# Nanobody variants against a Jeongeupia BON domain-containing protein

Target, a BON domain-containing protein from Jeongeupia: MKTRTKTVLIASLLSLGLYAQVASGASENSQSDAQIAKAANTALQQNKQLKSFGLRAVSDKGVLTLQGTVDTPSSGALAVAVASGVDGVRDIRSDMRLPGGPLKI

Starting nanobody, numbered sequentially rather than by an antibody scheme: QVQLVESGGGLVQPGGSLRLSCVDSRSNIDILGKNWYRQAPGKERELVAALLLKGITIYADSVKGRFTISRDNAKNTVYLQMRDLKPEDTAVYYCNLILKDEDAENPWGQGTQVTVSS

Structure prediction before any mutation:
């Protein structure tokens, strides 16, 4: 009884992946996340000390993830600080690295 | 214009503790982060700890587990609690603010000397 309903829902979600993504983008906070990510990427690319690193930001419900490689922990701190100033950011996670390994935040 | 005043430095034996304080003048400017840097003689200034928005903290590897950055917003103060101090921690310690306005100069304090010696 409930097993058949769950199976149909799972299959429908997978088969309509592109459609669900478009619907999500049109109906919920995906435009807000898109605006947050765009503003964060702009801020990172325009900052005189950060622009050479080619950093990238993505947003999921206001949680911003920073990606890329910085030269020092100081540059990592600046990147997080700049991104944290973007309107709509609720929290920041780092997937940034140093040349010698991961940057832990 | 924001002014920063550090205090709490001094002479301490290895294994000892100090707590540095940095008081900022109250300001209408947006602050993204509060940092501690240090500079030993003949060396470049290096980041020691940062306290950023959302409670995010960053520490230099050499101080992780020994130093703690914190704040008291009612007093406009950021602290650096230093434990298990080592001779290599000897330096002038500076606090610094990261301002949202990237065209403004980020303010620095005058520095406070920490000396770790037997």
């Amino acid at each position: 009884m409930k097993t058949r309903t769950k199976t149909v829902l799972i299959a429908s979600l997978l088969s309509l992946g592109l459609y669900a993504q478009v619907a999500s983008g049109a109906s919920e906070n995906s435009q807000s996340d898109a605006q947050i990510a765009k503003a964060a990427n702009t801020a990172l690319q325009q900052n005189k000390q950060l622009k050479s690193f080619g950093l990238r930001a993505v947003s999921d419900k206001g949680v911003l993830t920073l990606q890329g490689t910085v030269d020092t922990p100081s540059s990592g701190a600046l990147a997080v600080a700049v991104a944290s100033g973007v309107d709509g950011v609720r929290d920041i996670r780092s997937d940034m690295r140093l040349p010698g390994g991961p940057l832990k935040i | 214009q924001v002014q920063l005043v550090e205090s709490g430095g001094g002479l301490v034996q290895p294994g000892g503790s100090l707590r540095l304080s940095c008081v900022d003048s109250r300001s209408n400017i947006d602050i993204l982060g509060k940092n501690w840097y240090r500079q030993a003689p003949g060396k470049e200034r290096e980041l020691v700890a940062a306290l950023l928005l959302k409670g995010i903290t960053i520490y230099a590897d050499s101080v992780k587990g020994r130093f703690t950055i914190s704040r008291d917003n009612a007093k406009n103060t950021v602290y650096l609690q230093m434990r298990d101090l080592k001779p290599e921690d000897t330096a002038v310690y500076y606090c610094n603010l990261i301002l949202k306005d990237e065209d403004a100069e980020n303010p620095w304090g005058q520095g406070t000397q920490v000396t770790v010696s037997s």

All structures and effects on binding below were computed from a model's assessment of the interface, not measured.

1. I56T changed CDR2 Ile56, which lay against target Val80, Ile92 and Ile105. The mutation was expected to hurt binding. Threonine only grazed target Asp91, and binder Leu53 and Lys54 also lost contacts. A smaller, polar side chain probably covered this hydrophobic patch poorly, so the starting design remained the current lead.

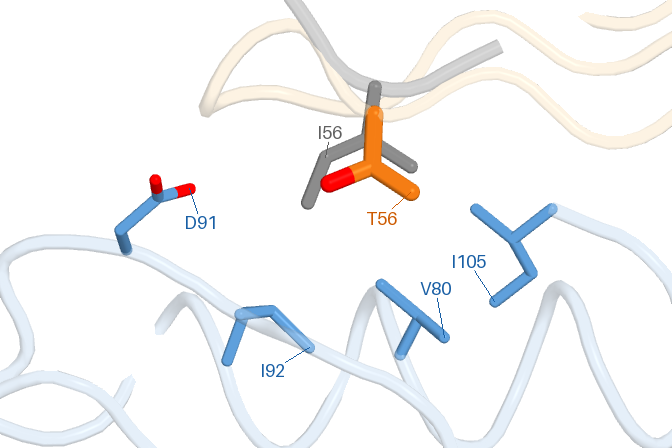
I56T beside target Val80, Asp91, Ile92 and Ile105, with the old side chain gray, the new one orange and target residues blue. Only one of the repeated predictions is pictured each time, with dashes for its possible hydrogen bonds; the text follows the consensus of the predictions, so the two can differ.

2. E102D shortened CDR3 Glu102, which brushed target Gln46 and Asn47. No real change in binding was expected, and the variant was set aside. In a shifted pose, aspartate met target Asn47 and hydrogen-bonded with the Lys48 backbone and with Gln49. Binder Leu47, Lys54 and Ile56 lost contacts, perhaps offsetting those gains.

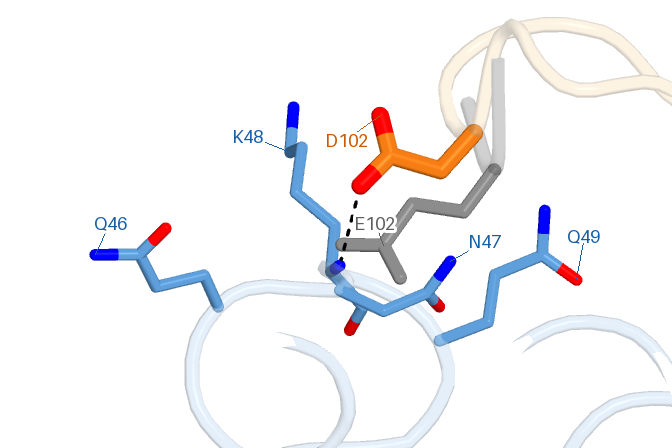
E102D near target Gln46, Asn47, Lys48 and Gln49, with the old binder overlaid on the new pose.

3. K100W replaced CDR3 Lys100, which had only a glancing contact with target Gly85. Compared with the current lead, this was expected to hurt. Tryptophan made the same marginal contact, so its large ring apparently found nothing to bury itself against. Contacts elsewhere were both gained and lost, leaving the cause unclear.

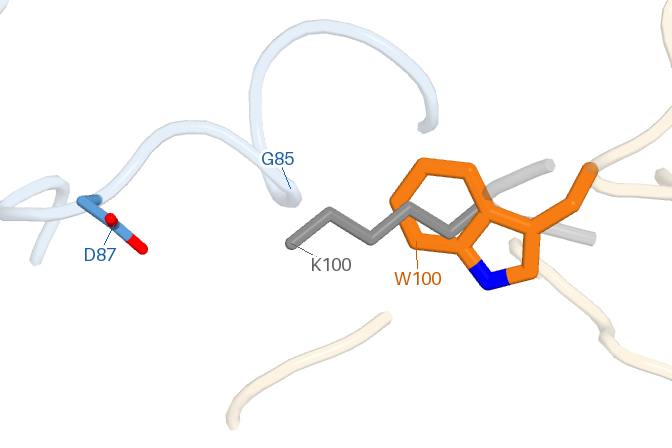
K100W near target Gly85 and Asp87.

4. L52W enlarged CDR2 Leu52, which rested on Ala77 and Val80 of the target helix. It was expected to hurt severely. The variant could not be placed reliably on the target, possibly because the indole was too bulky to fit against the helix.

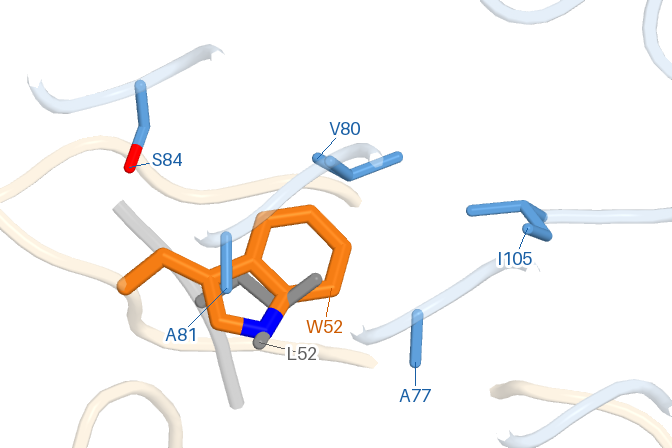
L52W with target Ala77, Val80, Ala81, Ser84 and Ile105.

5. K34R exchanged CDR1 Lys34, which had no consistent target contact, for another basic residue. The exchange was expected to help, and the variant became the current lead. Arginine made no consistent contact either, so the contacts did not explain the gain.

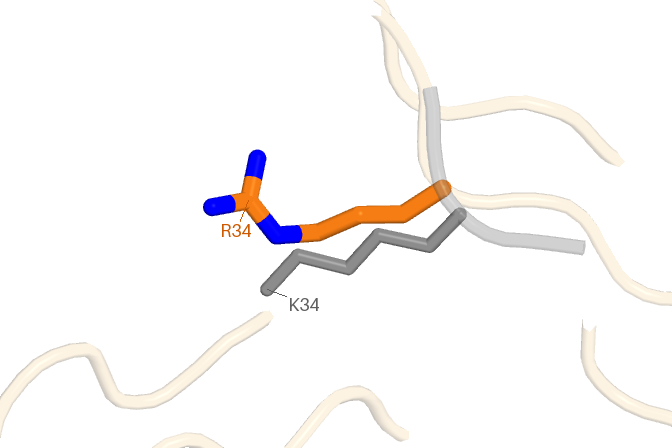
K34R, with no target residue close enough to draw.

6. L32V trimmed CDR1 Leu32, which sat against Ala81 and Val82 on the target helix. This small change was expected to hurt a great deal. Valine scarcely reached target Ala81 and lost Val82, although binder Glu102 gained a hydrogen bond to target Asn47. Leucine's extra reach probably mattered on this nonpolar surface.

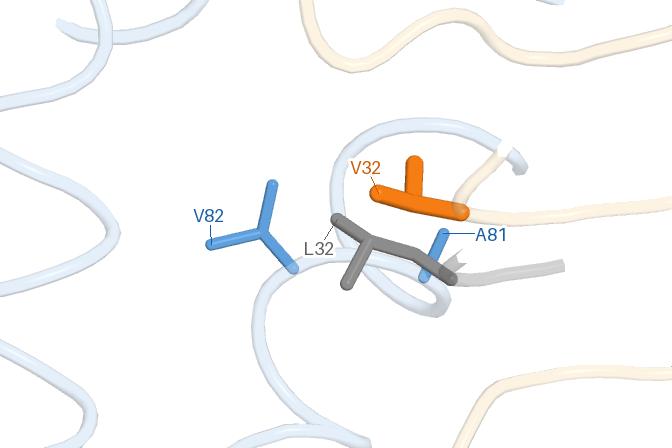
L32V beside target Ala81 and Val82.

7. Y59E put an acid in place of CDR2 Tyr59, which skimmed target Ile105. Binding was expected to stay about the same, and the current lead was kept. Glutamate made the same faint contact, suggesting that the aromatic ring contributed little.

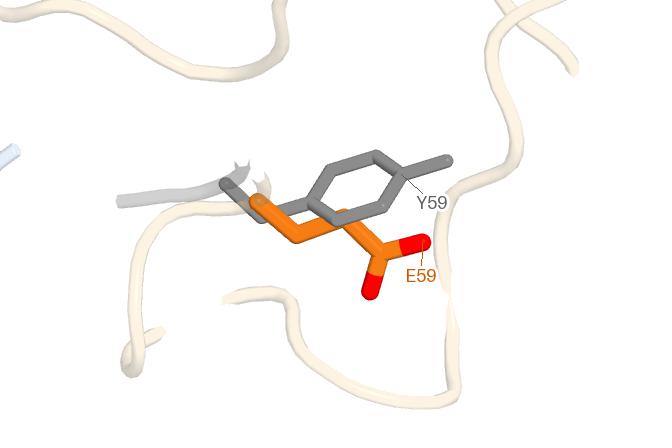
Y59E, with no target residue near enough to show.

8. N28D+E105P altered CDR1 Asn28 and CDR3 Glu105, neither of which touched the target consistently. Together they were expected to help, and both joined K34R in the current lead. Neither new residue formed a steady contact. Proline might have stiffened CDR3, but the contacts offered no explanation and neither mutation was tested alone.

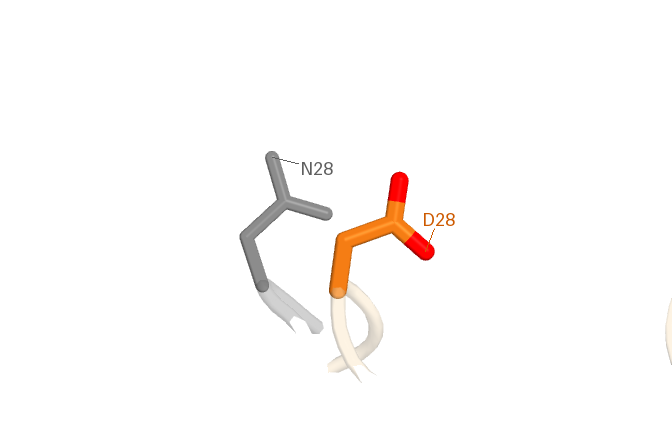
N28D, with no target residue within drawing range.

9. G33A added a methyl group to CDR1 Gly33, which lightly touched target Ala81. The expected effect was neutral, and glycine stayed. Alanine was just as peripheral. Binder Ile98 gained target Ala77, while binder Leu52 and Lys54 lost contacts, a trade that seemed to even out.

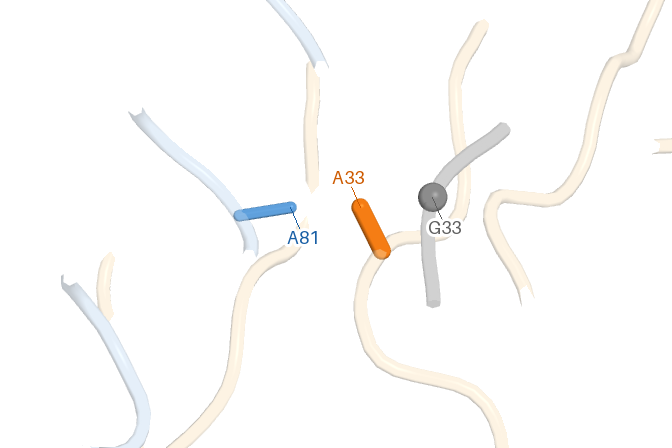
G33A next to target Ala81.

10. G33E+K54R changed the same glycine along with CDR2 Lys54, which hydrogen-bonded to the backbone of target Ser84 and Val86. The pair was expected to hurt badly, and no dependable pose emerged. Glutamate may have crowded the helix, or arginine may have fitted lysine's site poorly, but the two effects could not be separated.

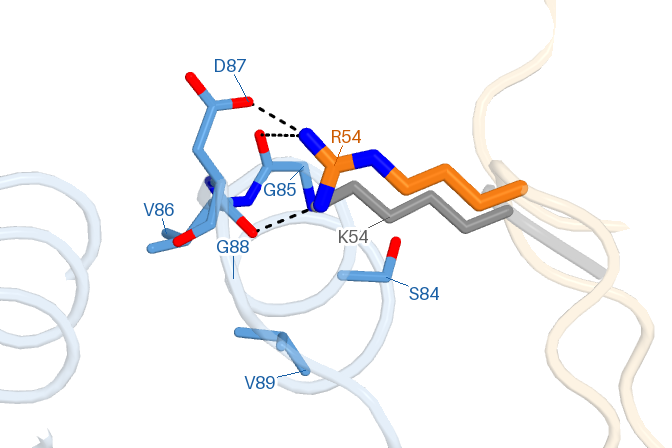
K54R near the target stretch from Ser84 to Val89.

11. Y59N put a small amide at binder Tyr59, on the fringe of target Ile105. It was expected neither to help nor to hurt, and was not adopted. Asparagine kept the slight contact, again suggesting little dependence on this side chain.

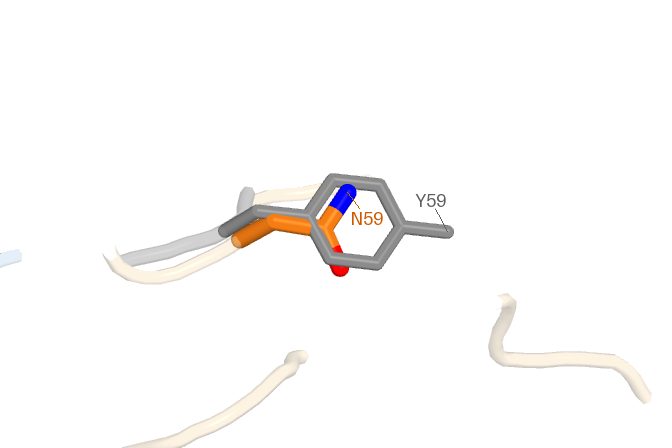
Y59N, with no target residue close enough to appear.

12. L52P+L53A replaced adjacent CDR2 leucines. Leu52 lay across target Val80, Ala81 and Ser84, while Leu53 touched target Ser84 and Gly85 and hydrogen-bonded to Ser84 through its own backbone. The combination was expected to hurt. The pose moved, proline kept only Val80, and alanine just brushed Ser84. Lost packing or a proline-distorted loop could have been responsible.

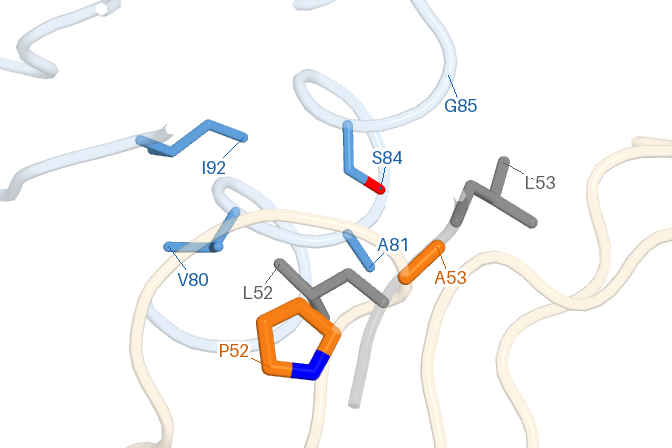
L52P+L53A with target Val80, Ala81, Ser84, Gly85 and Ile92.

13. E102P replaced binder Glu102, which in the current lead touched target Asn47 and hydrogen-bonded to the Lys48 backbone and, through its own backbone, to Gln49. Proline was expected to hurt heavily. It held no steady contact, and CDR2 lost contacts too. Unlike the tolerated aspartate, proline has neither a carboxylate nor a backbone NH, which probably left this polar target loop without a partner.

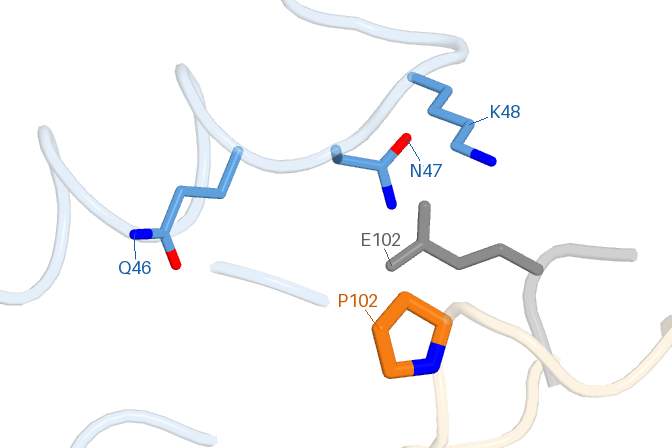
E102P near target Gln46, Asn47 and Lys48.

14. I58L moved the side-chain branch of CDR2 Ile58, which contacted target Val80. It was expected to help greatly and was carried into the current lead. Leucine kept Val80 and also reached Ile92 on the target strand, while framework Tyr37 and Leu47 gained target Pro73 and Ala77, respectively. Leucine's shape probably fitted better between helix and strand, outweighing contacts lost by binder Ile56 and Glu102.

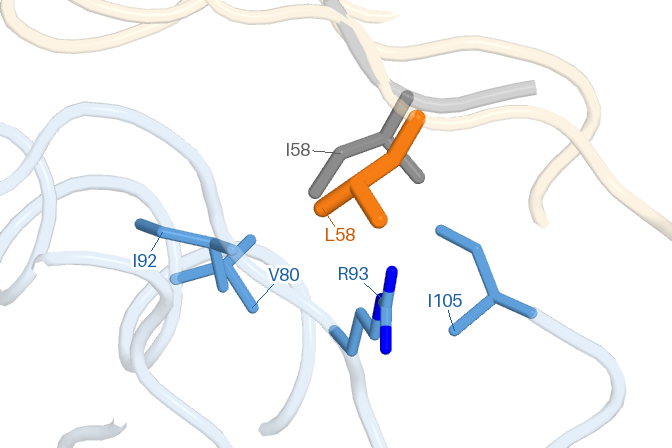
I58L among target Val80, Ile92, Arg93 and Ile105.

15. L58E+D103Y changed binder Leu58, seated on target Val80 and Ile92, and CDR3 Asp103, which formed a salt bridge with target Lys48. This variant was expected to hurt sharply. Its placement on the target was uncertain. It put a charge at a hydrophobic site and removed an acid from an ion pair, and either could have been costly.

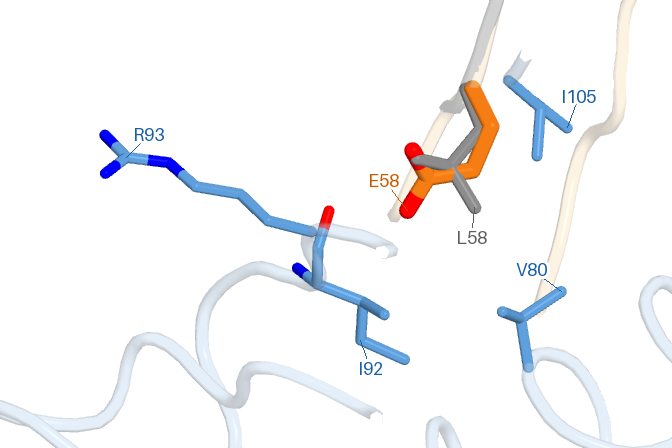
L58E with target Val80, Ile92, Arg93 and Ile105, the variant overlaid on the earlier design's pose.

16. L32Y+K54Y put tyrosines at binder Leu32, which touched target Ala81, and binder Lys54, which hydrogen-bonded to the backbone of target Ser84, Val86 and Val89. The two were expected to hurt substantially. Tyr32 reached target Ala81 and Val82, while Tyr54 lay on target Ser84 and Gly85 and hydrogen-bonded to Asp87. Lysine's bonds to the target backbone disappeared, as did framework contacts. Those losses may have outweighed the new packing, though neither mutation was isolated.

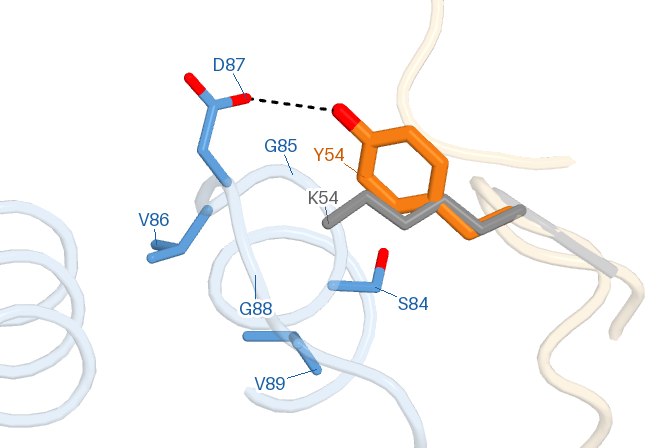
K54Y alongside target Ser84 through Val89.

17. L52S shrank binder Leu52, which covered target Val80, Ala81 and Ser84. Little difference in binding was expected, so leucine was retained. Serine hydrogen-bonded to target Ser84, whereas binder Leu53 and Lys54 lost their bonds to it. The new bond and added contacts elsewhere may have compensated, suggesting that this position accepted a small residue more readily than a bulky one.

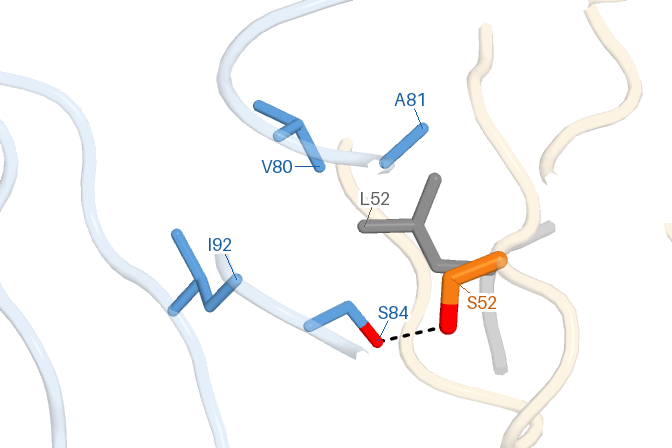
L52S with target Val80, Ala81, Ser84 and Ile92.

18. I56K+E102P changed binder Ile56, then lying along target Arg90, Asp91 and Ile92, and binder Glu102, which engaged target Asn47 and Lys48. The result was expected to hurt severely. In a shifted pose, lysine formed a salt bridge with target Asp91 and a hydrogen bond to the Ile92 backbone, but proline had no steady contact. E102P had been very damaging alone, so lysine's own effect remained unknown.

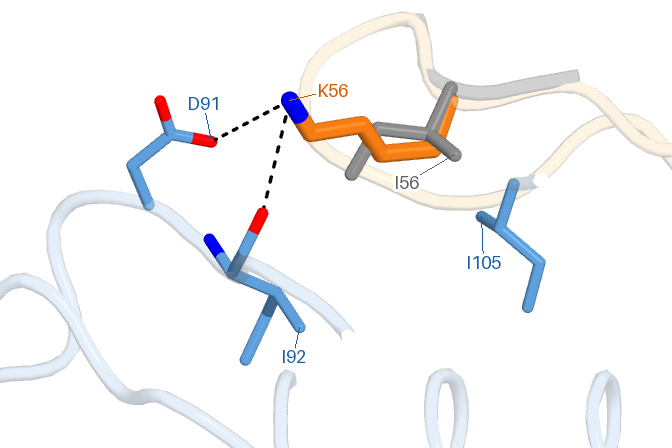
I56K near target Asp91, Ile92 and Ile105, with the old binder overlaid on the new pose.

19. Y59V placed a small hydrophobe at binder Tyr59, still just touching target Ile105. Binding was expected to be essentially unchanged, and tyrosine stayed. Valine remained marginal, and a new backbone hydrogen bond between binder Asp61 and target Lys104 brought no evident benefit.

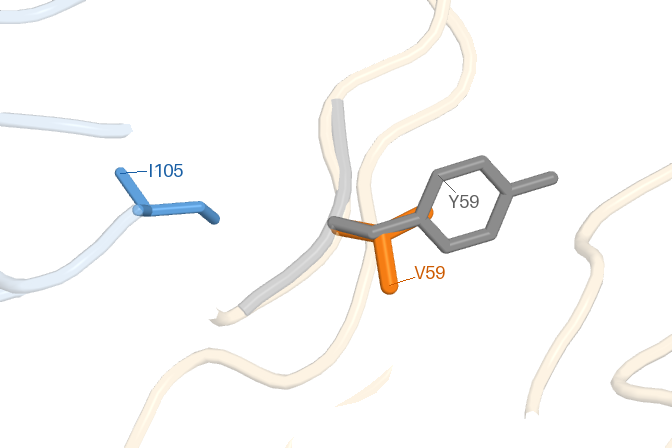
Y59V near target Ile105.

The best design was variant 14, carrying N28D+K34R+I58L+E105P. Its interface was modelled with confidence, and it was predicted to bind far better than the start.

Final sequence: QVQLVESGGGLVQPGGSLRLSCVDSRSDIDILGRNWYRQAPGKERELVAALLLKGITLYADSVKGRFTISRDNAKNTVYLQMRDLKPEDTAVYYCNLILKDEDAPNPWGQGTQVTVSS

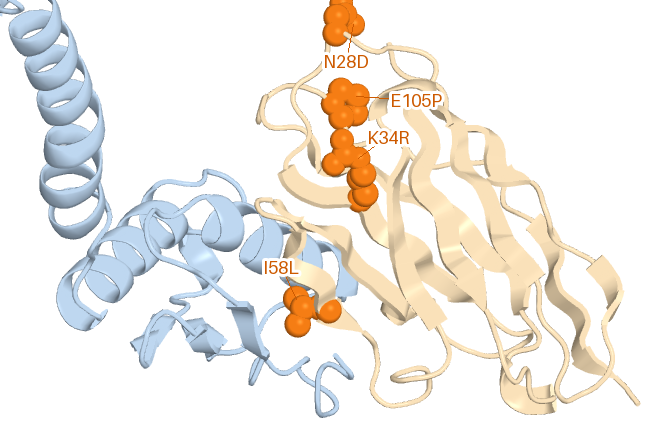
The final complex, with the target pale blue, the binder pale orange and side chains that differ from the start as orange spheres.

The predictions favored well-fitted aliphatic side chains over the target's helix and neighboring strand. At binder position 58, leucine bridging target Val80 and Ile92 was much preferred to isoleucine. Leucine was much preferred to valine at binder position 32, on target Ala81, and isoleucine to threonine at 56, near target Ile92. Binder Tyr37, Leu47, Leu53 and Ile98 completed this surface, although none was changed alone.

Around that surface, the predictions favored polar partners for the target's loops. Either acid served at binder position 102, beside target Asn47 and Lys48. Binder Lys54 bonded to the target backbone at the helix end and binder Asp103 paired with target Lys48, so both looked worth keeping, though they were changed only in double mutants. Arg34 and the Asp28 and Pro105 pair were also favored, for reasons the contacts did not reveal.

Binder position 59 tolerated every substitution tried, 33 accepted alanine, and 52 accepted serine. The predictions argued against tryptophan at binder positions 52 and 100, proline at 102 and, less certainly, a charge at 58.